# Substitutions in a minibinder against a Bacillus ABC system middle component

The target was the middle component of a three-component ABC system from an unclassified Bacillus, or possibly one domain of it.

Target sequence: MSIKHIENLSLNPFFCSHILHHFLSGCNSKNAHISVMYLVLPFVFYQDTRTILVKANKKSDIYSVFFDKKENRVSLVGMQERIEFFWEYTNQSLIVGHNEEKFFVDKKITAINVVDYKQMKNIQIREYFRAAHYLGIILSKYDFKDVFIKLGVTIV

Starting binder sequence: MIRFKSSGKKSMDSLLIDIFNNFNVESIKTEVSETDDTLSITLYITAYDEDGEEYEFVFDRTFKK

Co-folded model of the target and the binder:
């Protein structure tokens, strides 16, 4: 079975830059504060949070999706460690995405164009892009500092 | 084994997506080399088509930081 291999195949800066691009495409204003970008890979690459995100819809918010149900709150355990694990992958993906003109990197990261996860034919890869898209919808509804406080995480 | 290399200015992203859409990807090896000024990344992708023929795709890009 190659499902495990798909996850390993996705962890490179080129593929991760696509994940960041789909996240921004889901954001309301098609941008996010640079600190928020460090949440994206931890939420998308962890199966439990990814599975929750692919079931979300446009009305979803972070509280209803992750905090109202006890089983979903458990998926947030270890988030700080995941942020630290993916830190350099996020840095490299930002460099790649900026240079390939997916988005502009400044204090805010702004999408240059919008991408649609439904165009991805590979179902397993599409789930990663869909999860990123809905994470963008969910997180852009709130001030990012409030999100960090609620999640109990620190972005340095 | 059939080998393809791409190190030009053509978007790496469209090529990588096409490979995932049209091939059964077996493995990707990623090499990263970073200096103060540059980030260089090479992907070595092993994949198979629907007839079972083995392909090796190599993508090499260098970016300014």
């Amino acid at each position: 079975m190659s499902i495990k291999h798909i996850e390993n195949l996705s962890l490179n800066p080129f593929f991760c830059s696509h994940i960041l691009h789909h996240f921004l495409s889901g954001c309301n204003s098609k941008n996010a504060h640079i600190s928020v970008m460090y949440l994206v890979l931890p939420f998308v690459f962890y199966q439990d949070t990814r599975t929750i995100l692919v079931k979300a819809n446009k009305k979803s918010d972070i509280y209803s999706v992750f905090f109202d149900k006890k089983e979903n709150r458990v998926s947030l355990v270890g988030m700080q460690e995941r942020i630290e694990f993916f830190w350099e992958y996020t840095n490299q993906s930002l460099i790649v995405g900026h240079n390939e003109e997916k988005f502009f990197v400044d204090k805010k990261i702004t999408a240059i164009n919008v991408v649609d996860y439904k165009q991805m034919k590979n179902i397993q890869i599409r789930e990663y892009f869909r999860a990123a898209h809905y994470l963008g919808i969910i997180l852009s509804k709130y001030d990012f500092k409030d999100v960090f406080i609620k999640l109990g995480v620190t972005i340095v | 084994m059939i080998r393809f290399k791409s190190s030009g200015k053509k978007s790496m992203d469209s090529l990588l997506i096409d490979i995932f859409n049209n091939f059964n990807v077996e493995s990707i090896k990623t090499e990263v080399s970073e200096t103060d000024d540059t980030l260089s990344i090479t992907l070595y992708i092993t994949a198979y088509d629907e007839d079972g023929e083995e392909y090796e795709f190599v993508f090499d890009r260098t970016f300014k930081k």

All structures and effects on binding described here were predicted computationally rather than measured.

## The binder's helix and outer strands

The first step made N24->S in the binder's second strand, where the asparagine had no lasting contact with the target. The variant was predicted to keep about the same affinity, and the starting design remained the baseline. Serine made no lasting contact either, which probably explains the indifference.

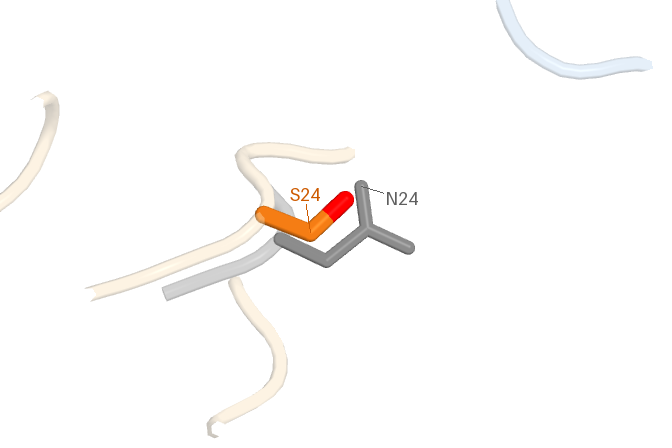
N24->S, with no target residue near enough to draw; close-ups show the old side chain in gray, the new in orange and target residues in blue. Each close-up shows one of several predicted models, with close polar atoms joined by dashes; the description keeps to bonds found in a majority of the models.

L16->P replaced a leucine in the binder's helix that grazed target F14 and F15. The complex was expected to form less readily, and the baseline stood. The variant could not be placed reliably on the target. Proline lacks the amide hydrogen used in helical hydrogen bonding and may have distorted the helix.

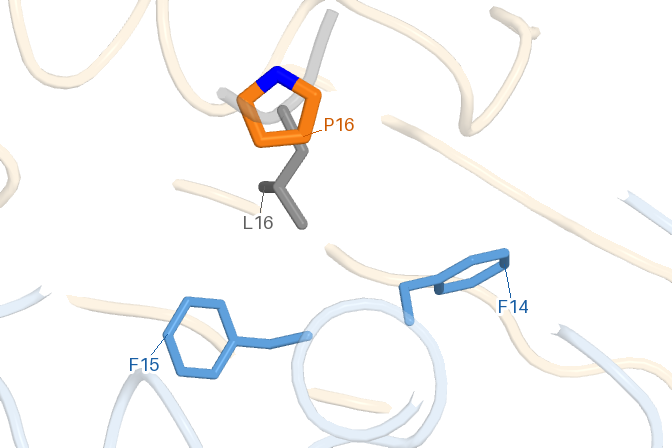
L16->P laid onto the earlier design's pose, with target F14 and F15.

K64->T was tried in the fourth strand, where the lysine's backbone hydrogen-bonded to target N99. Modelled binding held roughly steady, leaving the baseline unchanged. Threonine only brushed target I95 and N99, so neither the lysine side chain nor that bond appeared essential.

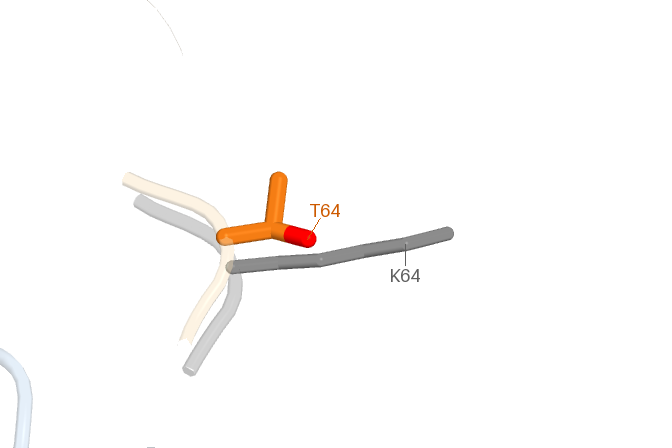
K64->T, with no target residue near enough to draw.

I17->L altered a helix residue resting against target H18, M120 and F129. The variant gained predicted affinity and became the baseline. Leucine kept the same partners, while binder E34 gained a hydrogen bond to target Q92 and binder D13 lost one to H18. Leucine branches farther from the backbone than isoleucine, and may have suited both the helix and this largely hydrophobic patch better.

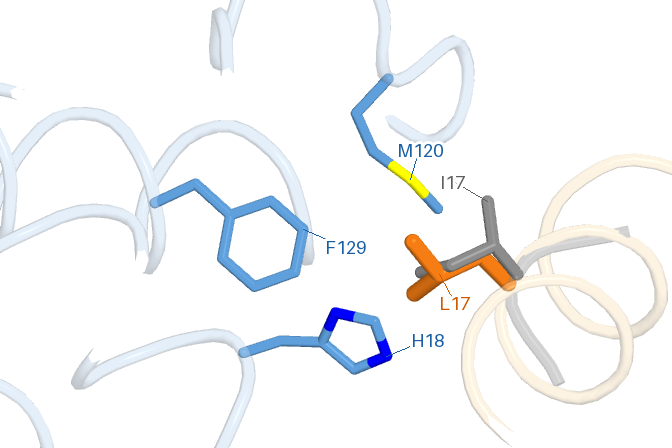
I17->L, with target H18, M120 and F129.

## The sheet against target F14 and I95

I41->A shortened a third-strand side chain that lay against target P13 and F14. The complex was expected to form about as readily, and the substitution was not retained. Alanine still reached F14, and binder V32 now met P13, perhaps compensating for the lost bulk.

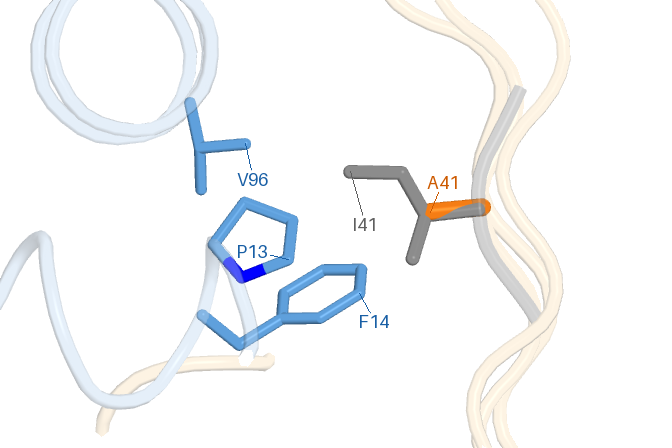
I41->A, with target P13, F14 and V96.

L39->D was tried in the same strand, where leucine nestled against target Q92 and I95. Modelled binding dropped sharply, and the baseline was kept. No dependable binding arrangement emerged. A short, charged side chain would be costly to bury beside I95, and aspartate is also a poor strand former.

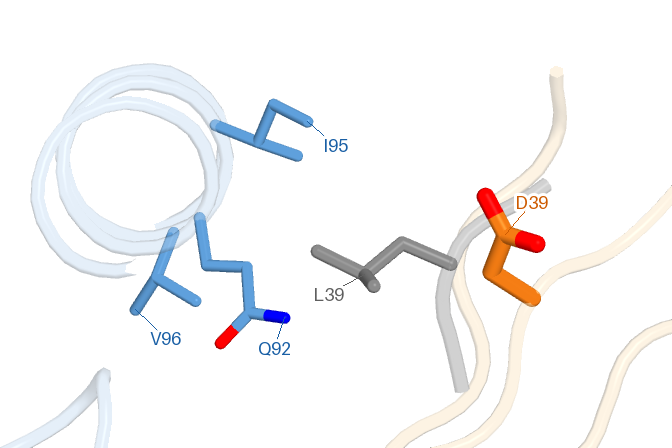
L39->D, with target Q92, I95 and V96.

R61->L replaced a fourth-strand arginine lying against target F14. The variant lost much of its predicted affinity and was set aside. Its position on the target was uncertain. Arginine can cover an aromatic ring while keeping its charged end in water, an arrangement that the shorter leucine presumably could not reproduce.

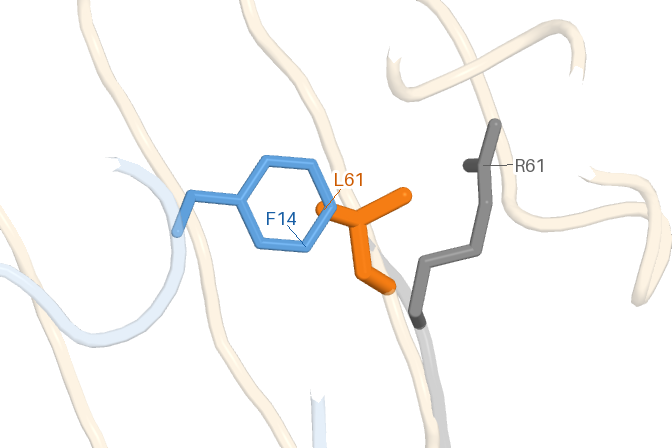
R61->L, with target F14.

## Contacts around target L9, F15 and H18

L16->M changed the helix leucine, which in this baseline sat against target F14 and F15. The complex was expected to form less readily, so leucine stayed. Methionine kept both partners. Binder S11 and D13 gained hydrogen bonds to target E100 and H18, respectively, and D13 reached F14, but binder E34 lost its bond to Q92. Considered with the proline result, this suggested a preference for a helix-compatible hydrophobic residue less flexible than methionine.

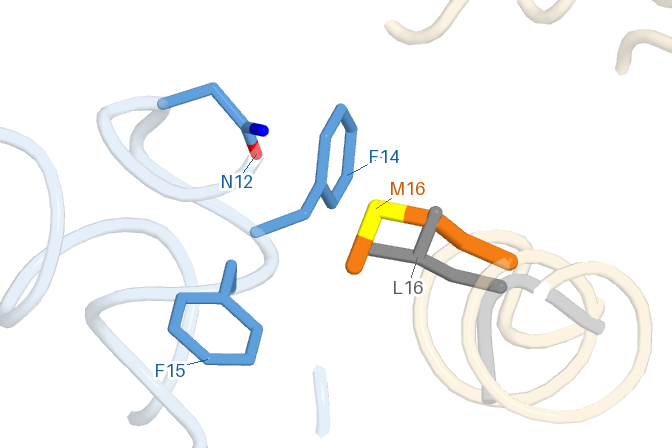
L16->M, with target N12, F14 and F15.

I28->L was tried in the second strand, where isoleucine touched target L9. Modelled binding fell, and the baseline stood. Leucine still touched L9, and binder D13 regained a hydrogen bond to target H18, so the contacts did not explain the decline. Isoleucine's greater preference for strands may have mattered.

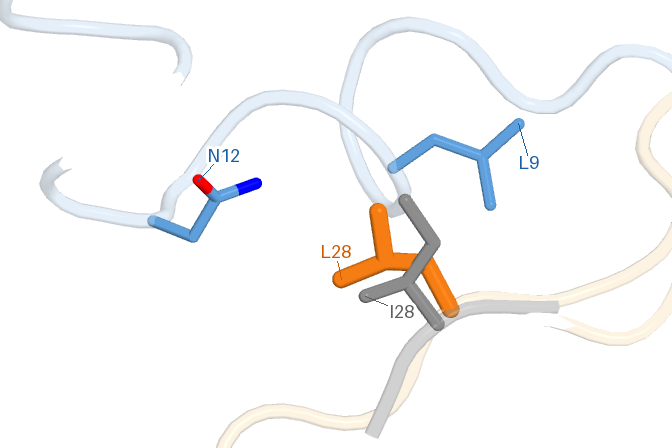
I28->L, with target L9 and N12.

L17->E put an acid in place of the leucine adjoining target H18, M120 and F129. The variant suffered a large loss of predicted affinity and was discarded. It had no reliable placement. Since both isoleucine and leucine had fitted here, the likely cause was a charge pressed against nonpolar M120 and F129.

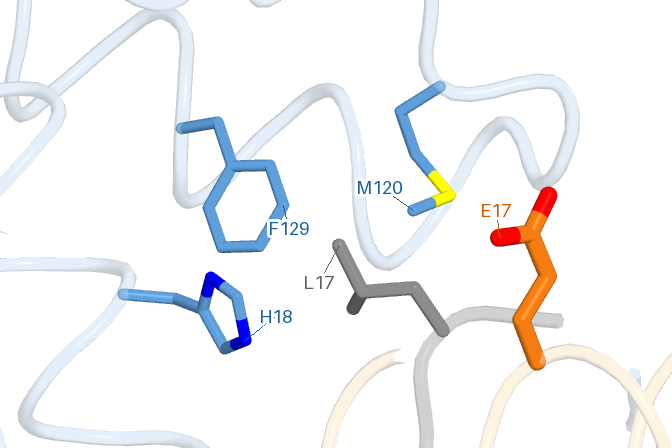
L17->E, with target H18, M120 and F129.

## The region near target E100

M12->R replaced a binder loop residue that leaned on target F14. The complex was expected to form about as readily, and the baseline did not change. Arginine held no persistent contact, suggesting that the methionine's contact had contributed little.

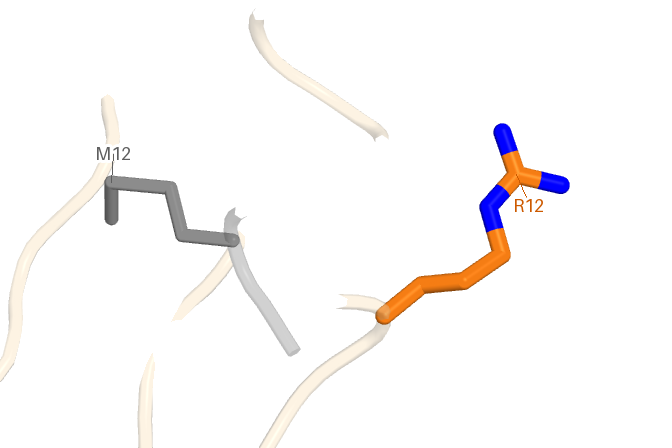
M12->R, with the old binder laid onto the new pose and no target residue near enough to draw.

D13->Y was tried in the same loop. The aspartate had contacted target H18, hydrogen-bonded to it through the backbone, and formed a salt bridge with target K102, while lying near the like-charged E100. Modelled binding dropped steeply, and aspartate was retained. The variant could not be positioned with confidence. Tyrosine removed the charge and may have been too bulky for the loop's local geometry.

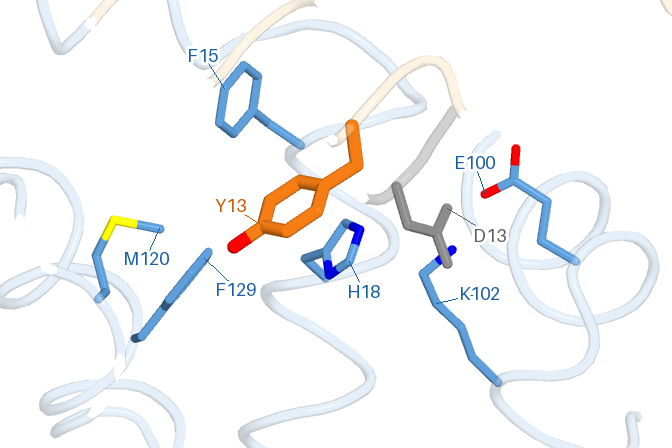
D13->Y, with target F15, H18, E100, K102, M120 and F129.

F63->Y added a hydroxyl to a fourth-strand ring set among target F14, V96, N99 and E100. The variant gained predicted affinity and became the baseline. Tyrosine preserved those contacts and hydrogen-bonded to E100, as binder S11 now did too. The site apparently suited a ring that could cover nonpolar surface and also offer a donor to the neighboring carboxylate.

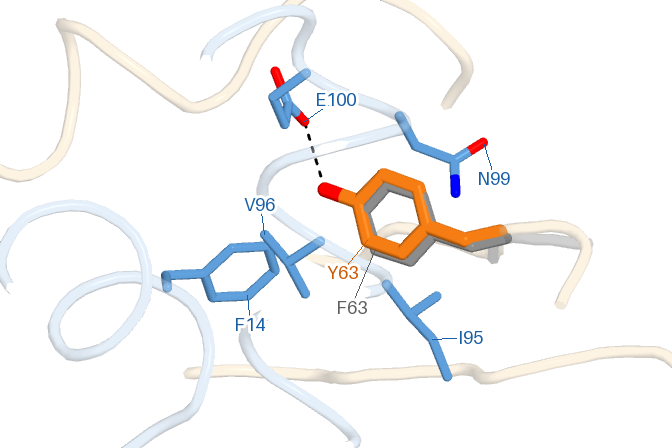
F63->Y, with target F14, I95, V96, N99 and E100.

D13->E lengthened the loop acid, which still had its backbone bond to target H18 and its salt bridge with K102. The complex was expected to form far less readily, and the baseline stood. Glutamate touched both residues but made neither bond. Binder S11 also lost its hydrogen bond to target E100, and binder F20 its backbone bond to N122. Charge alone was evidently insufficient, and side-chain length probably mattered.

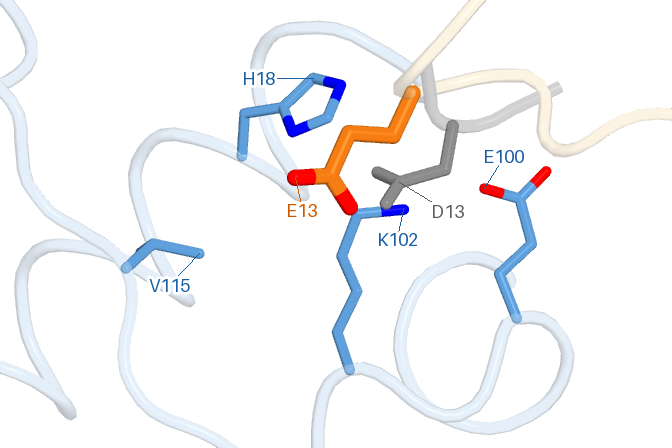
D13->E, with target H18, E100, K102 and V115.

## The target's K121 loop and the interface margins

N21->D was tried in the binder's helix, where asparagine contacted target M120 and K121 and hydrogen-bonded to the backbone of K121 and N122. Modelled binding rose strongly, and the variant became the baseline. Aspartate kept these interactions. Binder S11 and M12 settled against target E100 and binder L17 reached F15, while binder D13 lost its close contact with H18 and its salt bridge with K102. A carboxylate may have accepted hydrogen bonds from the loop's backbone amides more strongly, perhaps aided by the nearby positive charge of K121.

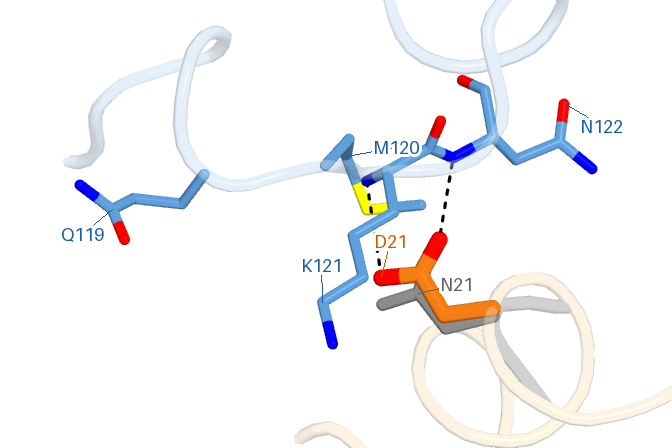
N21->D, with target Q119, M120, K121 and N122.

K29->I changed a second-strand residue with no lasting target contact. The variant lost predicted affinity and was not kept. Isoleucine also stayed clear of the target. Binder D13 recovered its bonds to target H18 and K102, while binder S11 and M12 drew away from E100. Any effect was presumably indirect, and the contacts gave no clear cause.

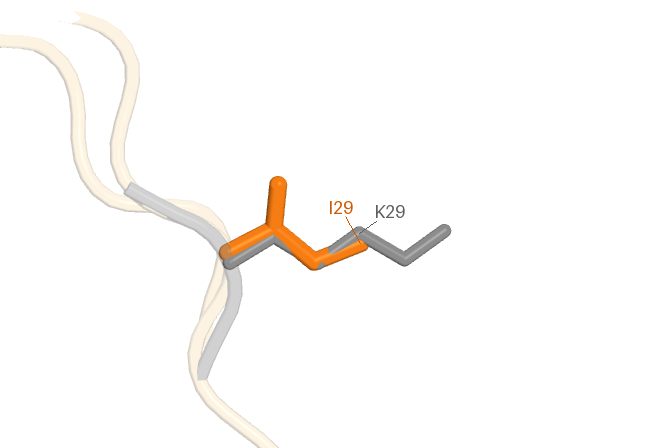
K29->I, with no target residue near enough to draw.

D21->W replaced the aspartate that lay against target M120 and K121 and bonded to the backbone of K121 and N122. The complex was expected to form much less readily, so aspartate stayed. No trustworthy placement was obtained. Unlike asparagine and aspartate, tryptophan has no side-chain oxygen to accept hydrogen bonds, and its bulk probably crowded the target loop.

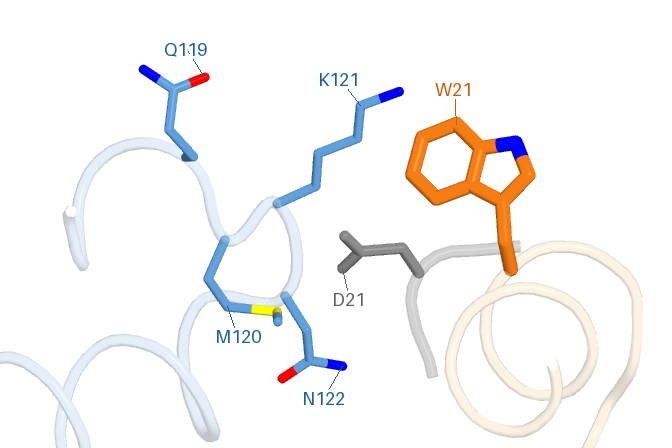
D21->W, with target Q119, M120, K121 and N122.

K10->P was tried at a binder loop position that made no sustained contact with the target. Modelled binding fell sharply, and the baseline was kept. Proline made no such contact either, but binder S11 and M12 lost their hold on target E100, including the backbone hydrogen bond from M12. Binder D13 regained its salt bridge with K102 while approaching the like-charged E100. Proline's restricted backbone had probably reshaped the loop.

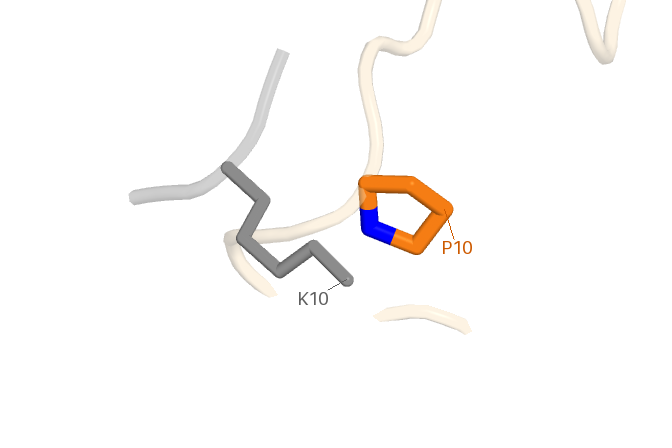
K10->P, with the old binder laid onto the new pose and no target residue near enough to draw.

D13->S replaced an aspartate that by now only skimmed target H18 and E100. The variant showed a large loss of predicted affinity and was not adopted. Serine touched target F14 and H18 and hydrogen-bonded to H18, E100 and K102, while binder M12 lost contact with E100. The added bonds did not account for the outcome. Because tyrosine, glutamate and serine all fared poorly, aspartate may have served to shape the loop leading into the helix.

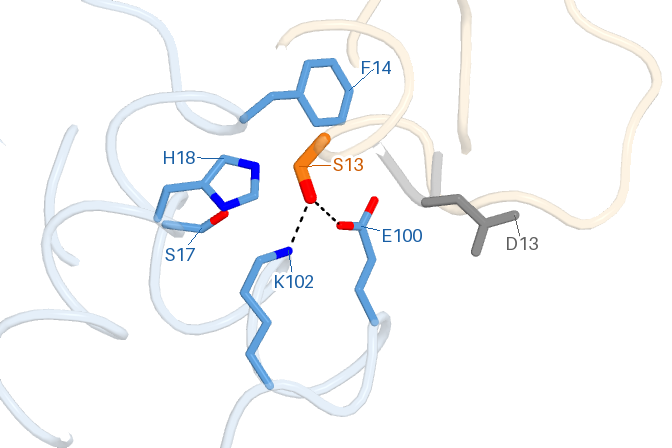
D13->S, with the old binder laid onto the new pose, and target F14, S17, H18, E100 and K102.

## The complete interface

The best design carried I17->L/N21->D/F63->Y. It was predicted to bind far better than the starting design, with a confidently modelled interface.

Final binder sequence: MIRFKSSGKKSMDSLLLDIFDNFNVESIKTEVSETDDTLSITLYITAYDEDGEEYEFVFDRTYKK

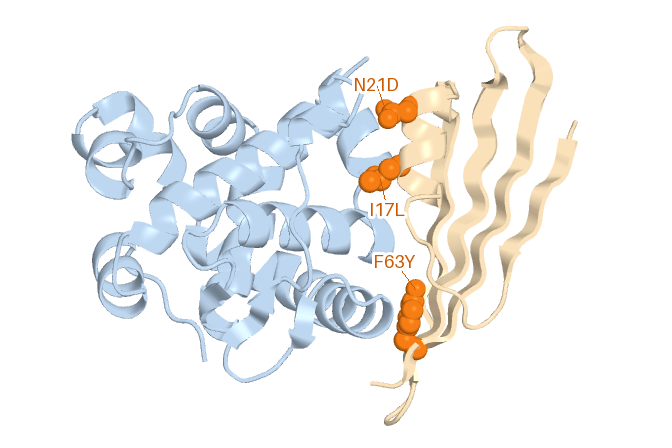
The final complex, with the target in pale blue, the binder in pale orange and side chains differing from the start as orange spheres.

The predictions favored a hydrophobic center: binder L16 against target F14 and F15, L17 against H18, M120 and F129, I28 against L9, and L39 against Q92 and I95. Arginine was preferred to leucine at binder position 61, beside target F14. Around this center, they favored binder D21 as a small acceptor for the backbone of target K121 and N122, and binder Y63 as an aromatic donor to target E100. Binder positions 12, 24, 41 and 64 tolerated the substitutions tried.

The predictions disfavored acids at binder positions 17 and 39, proline at 10 and 16, a bulky ring at 21, and every tested replacement of D13. Even the conservative L16->M and I28->L, and the noncontacting K29->I, lowered predicted affinity. Side-chain shape and backbone compatibility thus appeared to matter more than simply adding contacts.